The target is uroporphyrinogen-III synthase from Rhodobacterales, possibly a single domain of it. The binding site is mostly helical, with exposed hydrophobic side chains among polar and charged ones.

Target sequence: MLMTRPHAASRSFVASLPKNLLARLKPVYNPLIKIISLKYGVSISNTEAAIFTSMNGVIHGPKGNGQKAYCVGAATTQIALEHGWAAHMYGETAEAFLSNLINNPPALDLIHLSGIHTRGNIASQLMQNGLKTKNVAVYDQITQHLKKDVNQLILSGAQMLVPLFSPRTSKQFSIQVPRAPSLQLVALSQAVAQNLDTTSYAGVIIVTAPTAAAMQSAISLWVEGQPA

The starting design is a helical minibinder of 86 residues: NKDREEFNKIIGKVYSLVIKELKKEGLSNDEIIAFLEANGGGIFYELYKLLKEKGKSIEEIEKIMAKELEEEVKKFVEEVKKERKQ

In silico complex, binder last:
């Protein structure tokens, strides 16, 4: 099984697999994306509040010193608390977060501490609703290459499962491995699969829900279809 | 809604305990957030709803969720330490 996520994420996913399933898998780790901190020229004053939509924004951004932070999701909120912010959960999704913040606007200027490749435009949408907001990129996702031994393993025709969790990682995989008829790809969503040519691989499966559990179920089904 | 707000308070306390344990074991920030991404979300909300339907108290639900995450913490810590020995 080829793991292409950032290293810690791949290790966490593998550690969550049932031991009997893991015993039939040989995890091979080759991240195609690495998460790095960016330099940012911002400090957060006591009259400003942070917005966090990802735990990466918290750990790669400035430490809090009691300033308010508005967060998407319970995990991001708790990480922000541990990093010195007066953090508040404003929704479980970006949509719920935006609705709640617009309906209960703070009297503070807002700074979204985000990744450089953020798809949503939270700052723009808040500005359109009269909330002064700027976006500051604090982390990036850097392309990594397949190692020579991993490339050789693929070229050998080895039967491997390739779980893919993000559109950015799947795009890099398709560029670096444009054809591998022995590889079964498993995509977390349609957005992950959209750049994959299904005729270039043994197959491309899209899991039924964008969850780790649905990914594990697809892996288990593939293993059950393999020789013992 | 009221069930979601109650759940978010419970899971926040559970995450605080998990983060403390992972830090104690010497895991990096990247490793901690990778764990929380893999072990958060919908599965625990469905467990919360099931236990609440069975008449469990908030305190009982909190303890059960903490116990479930403790097992996953042990697995992840074992995996991280195994790699560091390589």
């Amino acid at each position: 099984m080829l793991m292409t996520r950032p290293h810690a994420a791949s290790r966490s996913f593998v550690a969550s697999l049932p031991k009997n399933l893991l015993a039939r898998l040989k995890p091979v780790y080759n991240p195609l994306i690495k998460i790095i901190s960016l330099k940012y020229g911002v400090s957060i004053s006591n009259t400003e509040a942070a917005i966090f939509t990802s735990m990466n924004g918290v750990i790669h951004g400035p430490k809090g010193n009691g300033q308010k932070a508005y967060c998407v999701g319970a995990a991001t909120t708790q990480i922000a608390l541990e990093h010195g912010w007066a953090a508040h959960m404003y929704g479980e999704t970006a949509e719920a977060f935006l609705s709640n913040l617009i309906n209960n606007p703070p009297a503070l200027d807002l700074i979204h501490l985000s990744g450089i490749h953020t798809r949503g435009n939270i700052a723009s949408q808040l500005m359109q609703n009269g909330l002064k907001t700027k976006n500051v990129a604090v982390y990036d996702q850097i392309t990594q290459h397949l190692k020579k031994d991993v490339n050789q393993l693929i070229l050998s025709g080895a039967q491997m499962l390739v779980p893919l969790f993000s559109p950015r990682t799947s795009k890099q995989f398709s560029i670096q491995v444009p054809r591998a008829p022995s590889l079964q790809l498993v995509a977390l969503s349609q957005a992950v699969a959209q750049n994959l040519d299904t005729t270039s691989y043994a197959g491309v499966i899209i899991v039924t829900a964008p969850t780790a559990a649905a990914m594990q179920s697809a892996i288990s089904l593939w293993v059950e279809g393999q020789p013992a | 809604n009221k069930d979601r707000e109650e759940f978010n308070k419970i899971i926040g306390k559970v995450y605080s305990l998990v983060i403390k344990e992972l830090k104690k074991e010497g895991l990096s920030n990247d490793e901690i957030i990778a764990f929380l991404e893999a072990n958060g979300g919908g599965i625990f909300y469905e467990l919360y709803k099931l236990l609440k339907e069975k008449g469990k108290s908030i305190e009982e639900i909190e303890k059960i969720m903490a116990k479930e995450l403790e097992e996953e913490v042990k697995k992840f810590v074992e995996e991280v330490k195994k790699e560091r020995k390589q």

All structures and outcomes here are computed, and none has been confirmed by experiment. Each trial modifies the baseline, meaning the best design so far. Substitutions are always in the binder, and target residues are identified as such.

## Trial 1

Problem: Binder S16 rests against target Q78, and binder F35 grazes target S12. What does S16->K + F35->N do?

Solution: Predicted affinity falls. Both new residues keep those contacts, but binder I33 loses target N56 and I79, and binder F76 loses target R11. Removing the aromatic ring may loosen the binder's own packing, though either substitution could be responsible.

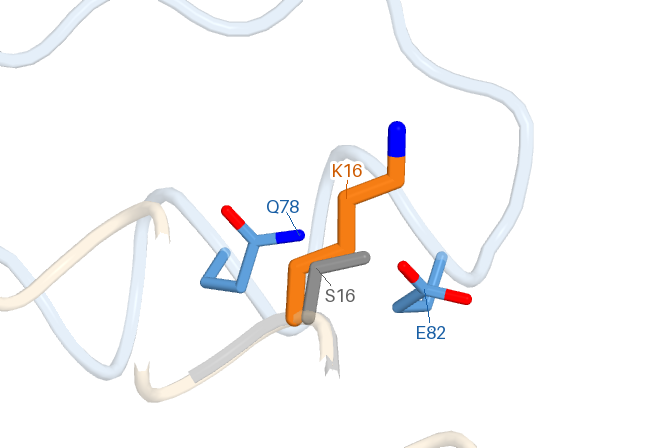
S16->K beside target Q78 and E82, with the old side chain gray, the new one orange and target residues blue. Throughout, dashed lines are the polar contacts of just the one model drawn; only those that persist from model to model count as bonds in the text.

## Trial 2

Problem: Binder I19, in the first helix, packs against target Q78, I79 and E82. How does I19->F fare?

Solution: It is predicted to be strongly deleterious, and the binder can no longer be placed reliably. Both residues are hydrophobic, so shape is the likely issue: a broad, rigid ring may not fit where branched isoleucine does.

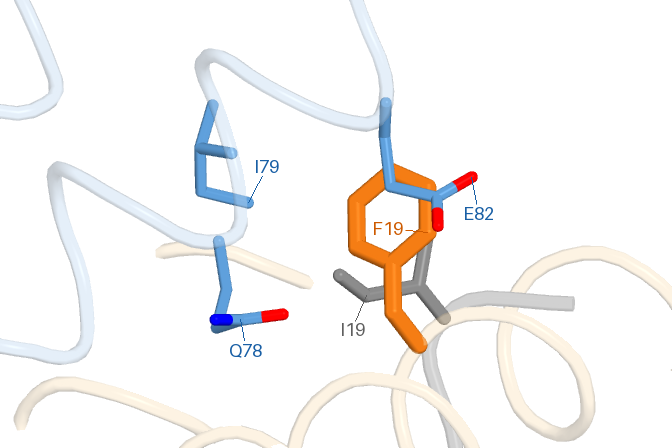
I19->F with target Q78, I79 and E82.

## Trial 3

Problem: Binder Y15 lies across target A74, A75 and Q78. Binder D30 brushes target A8, I59 and H60, binder E31 brushes target A8, and binder V80 has no lasting contact. What follows from Y15->V + D30->V + E31->M + V80->Y?

Solution: Predicted affinity falls sharply, with no dependable binding geometry. Valine probably covers much less of the two target alanines than tyrosine does, but its effect cannot be separated from the others.

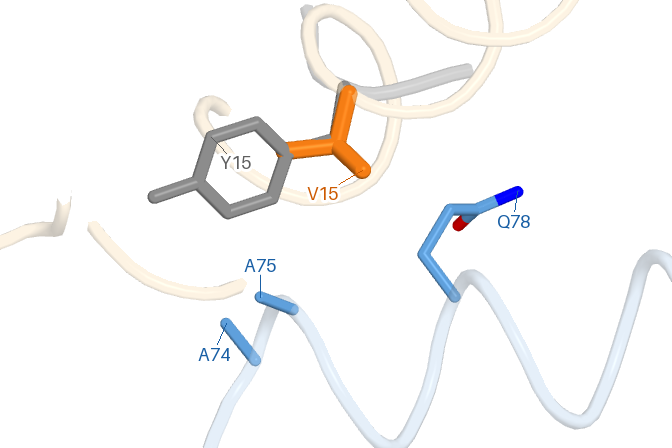
Y15->V, overlaid on the baseline pose, with target A74, A75 and Q78.

## Trial 4

Problem: Binder R4 forms a salt bridge with target E92, and binder Y15 covers target A74, A75 and Q78. Binder A34 touches target A8 and makes a backbone hydrogen bond to target S12, which binder F35 grazes. Does R4->Y + Y15->L + A34->V + F35->I help or hurt?

Solution: It is expected to hurt badly, and the binder shifts. L15 keeps the tyrosine's partners, but Y4 trades the salt bridge for packing on target M89, G91 and E92. V34 moves to target P6, I35 disengages, and binder F76 leaves target R11 and A15. New contacts near target A74 and E92 apparently fail to compensate.

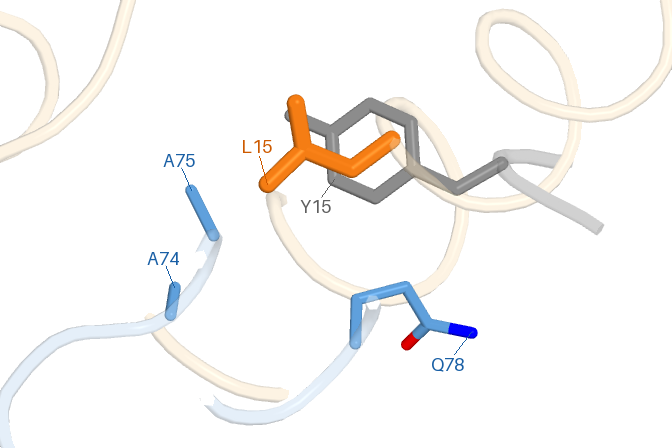
Y15->L with target A74, A75 and Q78.

## Trial 5

Problem: Binder A34 sits against target A8 and S12. Binder I11, F35 and E72 lightly touch target A74, S12 and the A15/S16 pair, respectively. What is the effect of I11->V + A34->W + F35->Y + E72->D?

Solution: The variant greatly underperforms in silico and has no well-defined placement. Position 34 is close enough for a backbone hydrogen bond to the target, so tryptophan may lack room, although it is not tested alone.

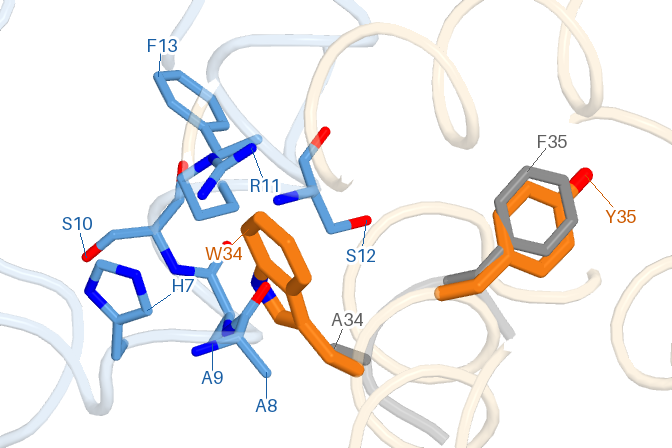
A34->W + F35->Y, overlaid on the baseline pose, with target H7 through F13.

## Trial 6

Problem: Binder E79 packs on target R11 and A15 and pairs with the arginine's charge. Binder G12 grazes target Q78, binder D30 skims target A8, I59 and H60, and binder E72 skims target A15 and S16. What about G12->E + D30->N + E72->T + E79->Y?

Solution: The set is expected to reduce affinity severely, and the modelled complex is unreliable. Tyrosine cannot form the salt bridge, and E12 brings a charge close to the target. Either could contribute.

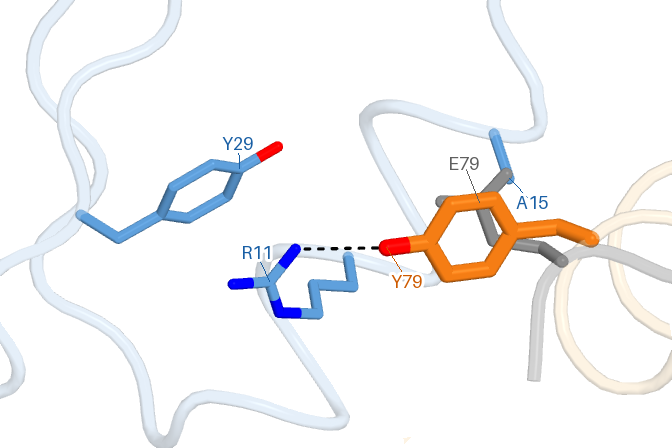
E79->Y with target R11, A15 and Y29.

## Trial 7

Problem: Binder G12 has no side chain and only just reaches target Q78. What does G12->D do by itself?

Solution: Predicted affinity drops steeply, and no credible docking remains. A carboxylate wedged near target A74 and Q78 would probably shed water without gaining a positive partner.

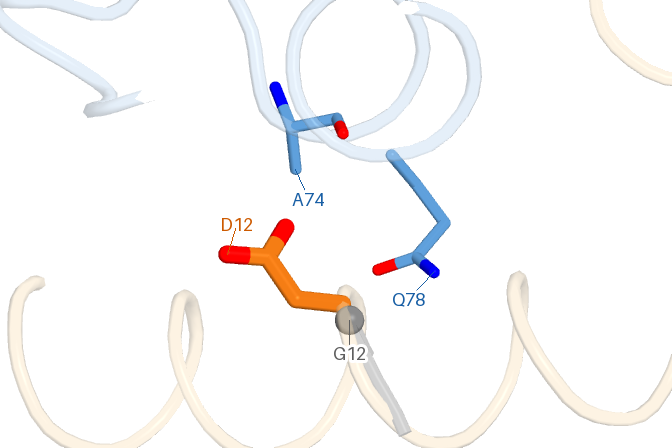
G12->D, overlaid on the baseline pose, with target A74 and Q78.

## Trial 8

Problem: Binder E83, in the fourth helix, hydrogen-bonds to target H7 and forms a salt bridge with target R11. How does E83->H compare?

Solution: It is predicted to be deleterious. Histidine still packs on and hydrogen-bonds to target R11, but the salt bridge and the contact with target H7 disappear. A neutral hydrogen bond seems a poor replacement for the charge pair.

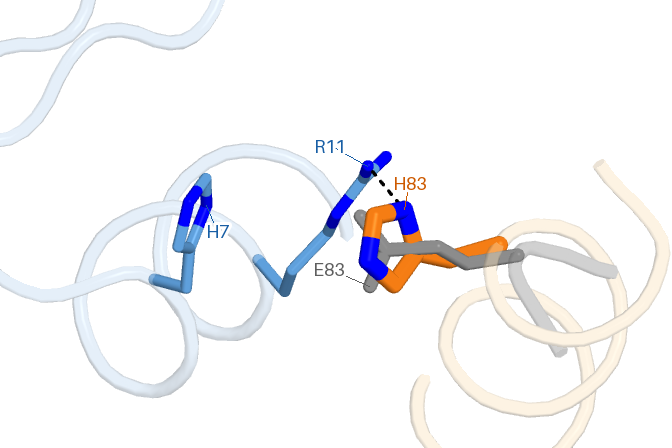
E83->H with target H7 and R11.

## Trial 9

Problem: Binder D30 lies just within reach of target A8, I59 and H60. What comes of D30->S?

Solution: The substitution is predicted to be neutral and is not kept. Serine still brushes target A8 and I59. Binder A38 gains packing on target S12, while binder E79 loses packing on target R11. The aspartate probably contributes little.

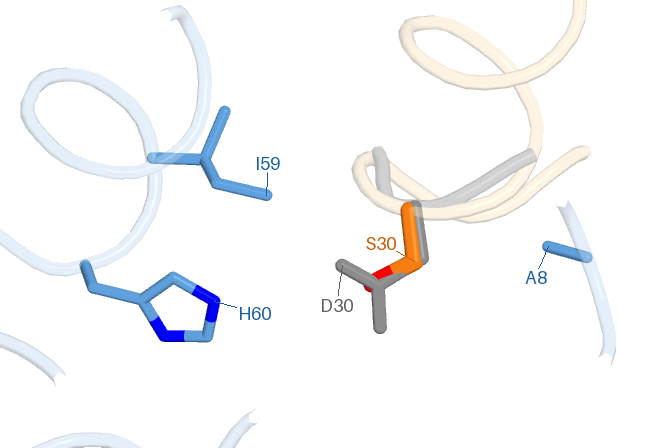
D30->S with target A8, I59 and H60.

## Trial 10

Problem: Binder I11 makes only glancing contact with target A74. Where does I11->W lead?

Solution: It is expected to hurt greatly, leaving the binder's position uncertain. The bulky indole may collide with the target or disturb the binder's own helices. A light contact need not mean spare room.

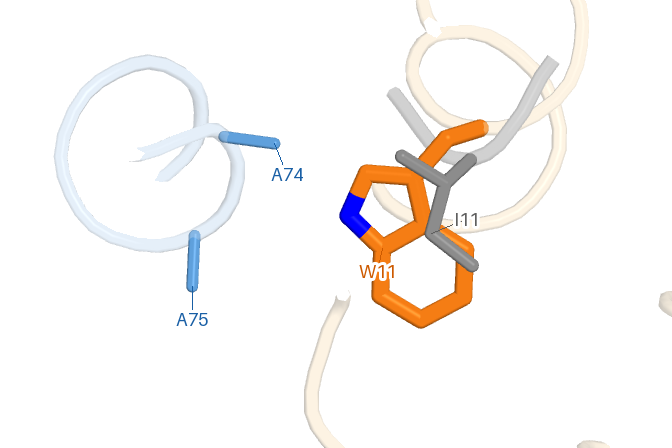
I11->W, overlaid on the baseline pose, with target A74 and A75.

## Trial 11

Problem: Binder Y15 covers target A74, A75 and Q78, and binder I33 meets target M55, N56, I59 and I79. Binder F76 lies on target R11, S12 and A15, while binder E79 pairs with target R11. What does Y15->F + I33->L + F76->A + E79->R yield?

Solution: Predicted affinity falls a long way, and no trustworthy complex emerges. Alanine removes a large packing surface and R79 puts like charges together, plausible costs that this trial cannot separate from the two milder substitutions.

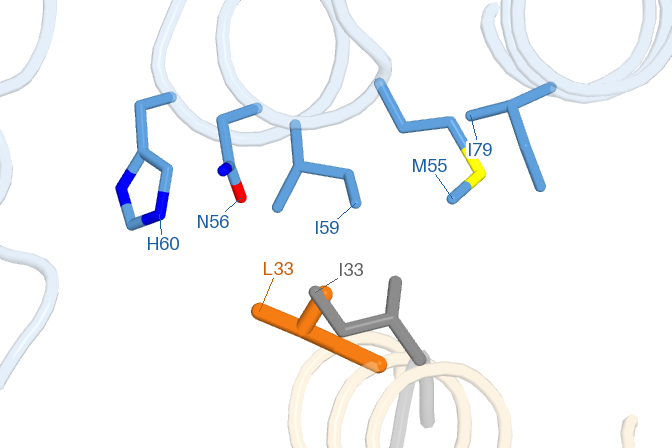
I33->L with target M55, N56, I59, H60 and I79.

## Trial 12

Problem: Binder D30 skims target A8, I59 and H60, and binder E46 has no persistent target contact. What does D30->E + E46->I change?

Solution: The pair outperforms in silico and becomes the baseline. E30 now packs on target I59, probably thanks to its extra methylene, and binder L36 gains target A75. I46 stays off the target, so any contribution would be indirect. Neither substitution can take sole credit.

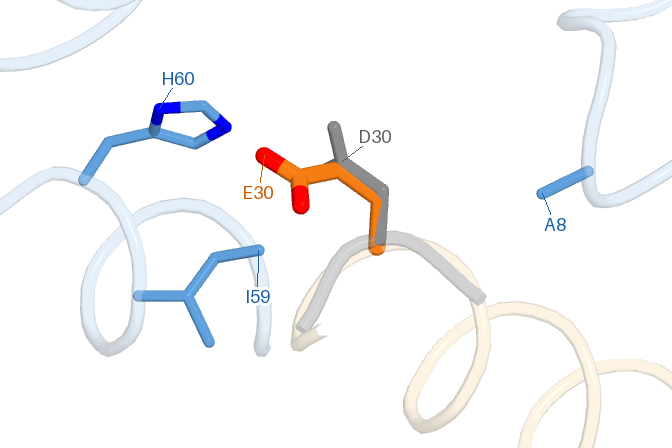
D30->E with target A8, I59 and H60.

## Trial 13

Problem: Binder A38, in the second helix, lightly touches target S12. What is the result of A38->N?

Solution: It is expected to enhance affinity and is carried forward. Asparagine packs on target S12 and hydrogen-bonds both to that residue's backbone and to target S16. Its short amide appears to reach polar partners that a methyl group cannot engage.

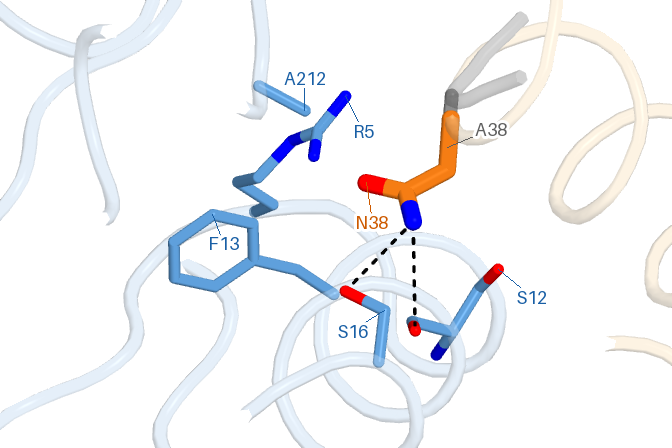
A38->N with target R5, S12, F13, S16 and A212.

## Trial 14

Problem: Binder G12 grazes target Q78, binder I33 packs on target M55, N56, I59 and I79, and binder G41 and G42 make no steady contact. How does G12->L + I33->V + G41->A + G42->S fare?

Solution: Predicted affinity rises, and all four join the baseline. L12 packs on target A74, T77 and Q78, V33 retains target M55 and I59, and A41 brushes target A74. Binder A34 gains target A9, while binder F76 loses target A15. Leucine may fill a space that rejects aspartate, and replacing glycines may steady the helices, but the individual shares are unknown.

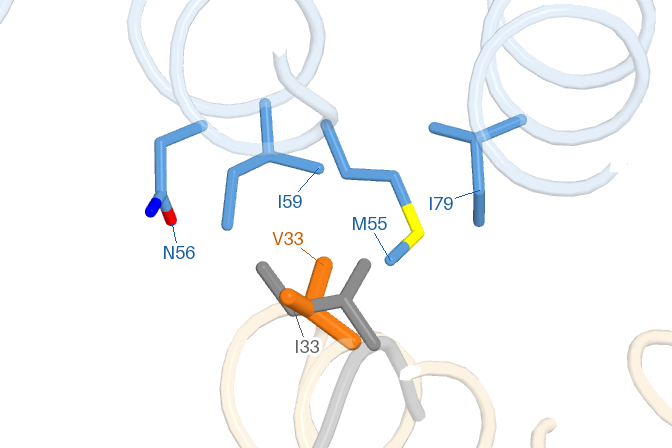
I33->V with target M55, N56, I59 and I79.

## Trial 15

Problem: Binder R4 pairs with target E92, binder L12 packs on target A74, T77 and Q78, and binder E30 leans on target I59. Binder E83 engages target H7 and R11. What happens with R4->K + L12->K + E30->K + E83->R?

Solution: The combination is predicted to be strongly deleterious, with no convincing bound arrangement. R83 would face the positive target R11, and K12 would place a charge in a packed spot. Both are plausible causes, though neither is isolated.

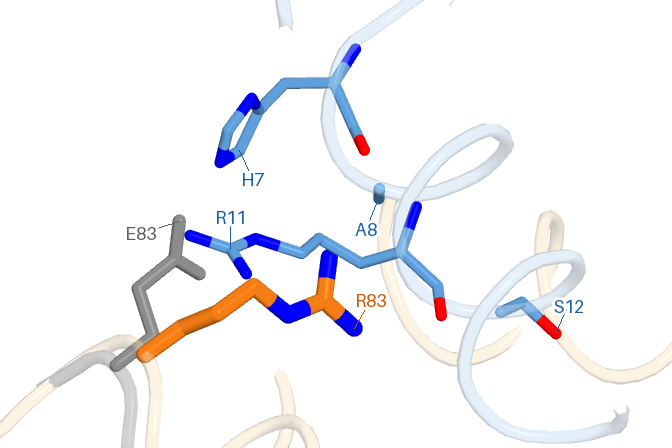
E83->R, overlaid on the baseline pose, with target H7, A8, R11 and S12.

## What the target favors

The best design comes from trial 14 and carries G12->L + D30->E + I33->V + A38->N + G41->A + G42->S + E46->I. It far outperforms the start in silico, with a confidently modelled interface.

Final sequence: NKDREEFNKIILKVYSLVIKELKKEGLSNEEIVAFLENNGASIFYILYKLLKEKGKSIEEIEKIMAKELEEEVKKFVEEVKKERKQ

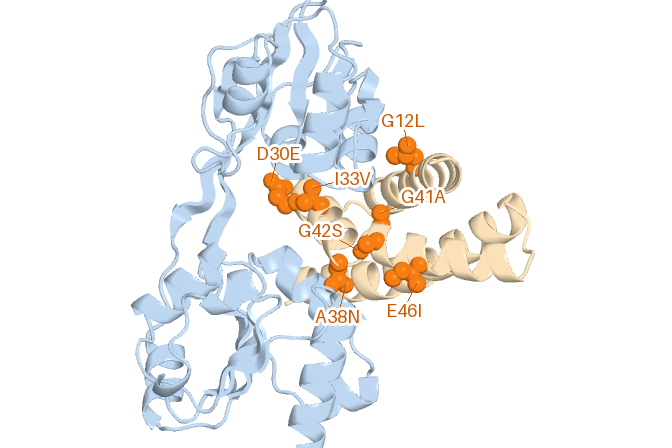
The final complex, with the target pale blue, the binder pale orange and side chains that differ from the start as orange spheres.

The predictions favor closely fitted hydrophobic packing. Binder L12, Y15 and I19 cover the target helix from A74 to E82, while binder V33 and L36 gather around target M55, with binder E30 on neighboring target I59. Against target A8 through S16, the favored arrangement is a small residue at binder position 34, an aromatic at 76 and a hydrogen-bonding amide at 38. Around this packing, binder E79 and E83 pair with target R11, binder R4 with target E92, and binder K23 with target E82.

Single substitutions argue against large rings at binder positions 11 and 19, aspartate at 12, and giving up the acid at 83. Combined substitutions suggest, less firmly, avoiding bulk at 34, small side chains at 15 and 76, and positive charges facing target R11.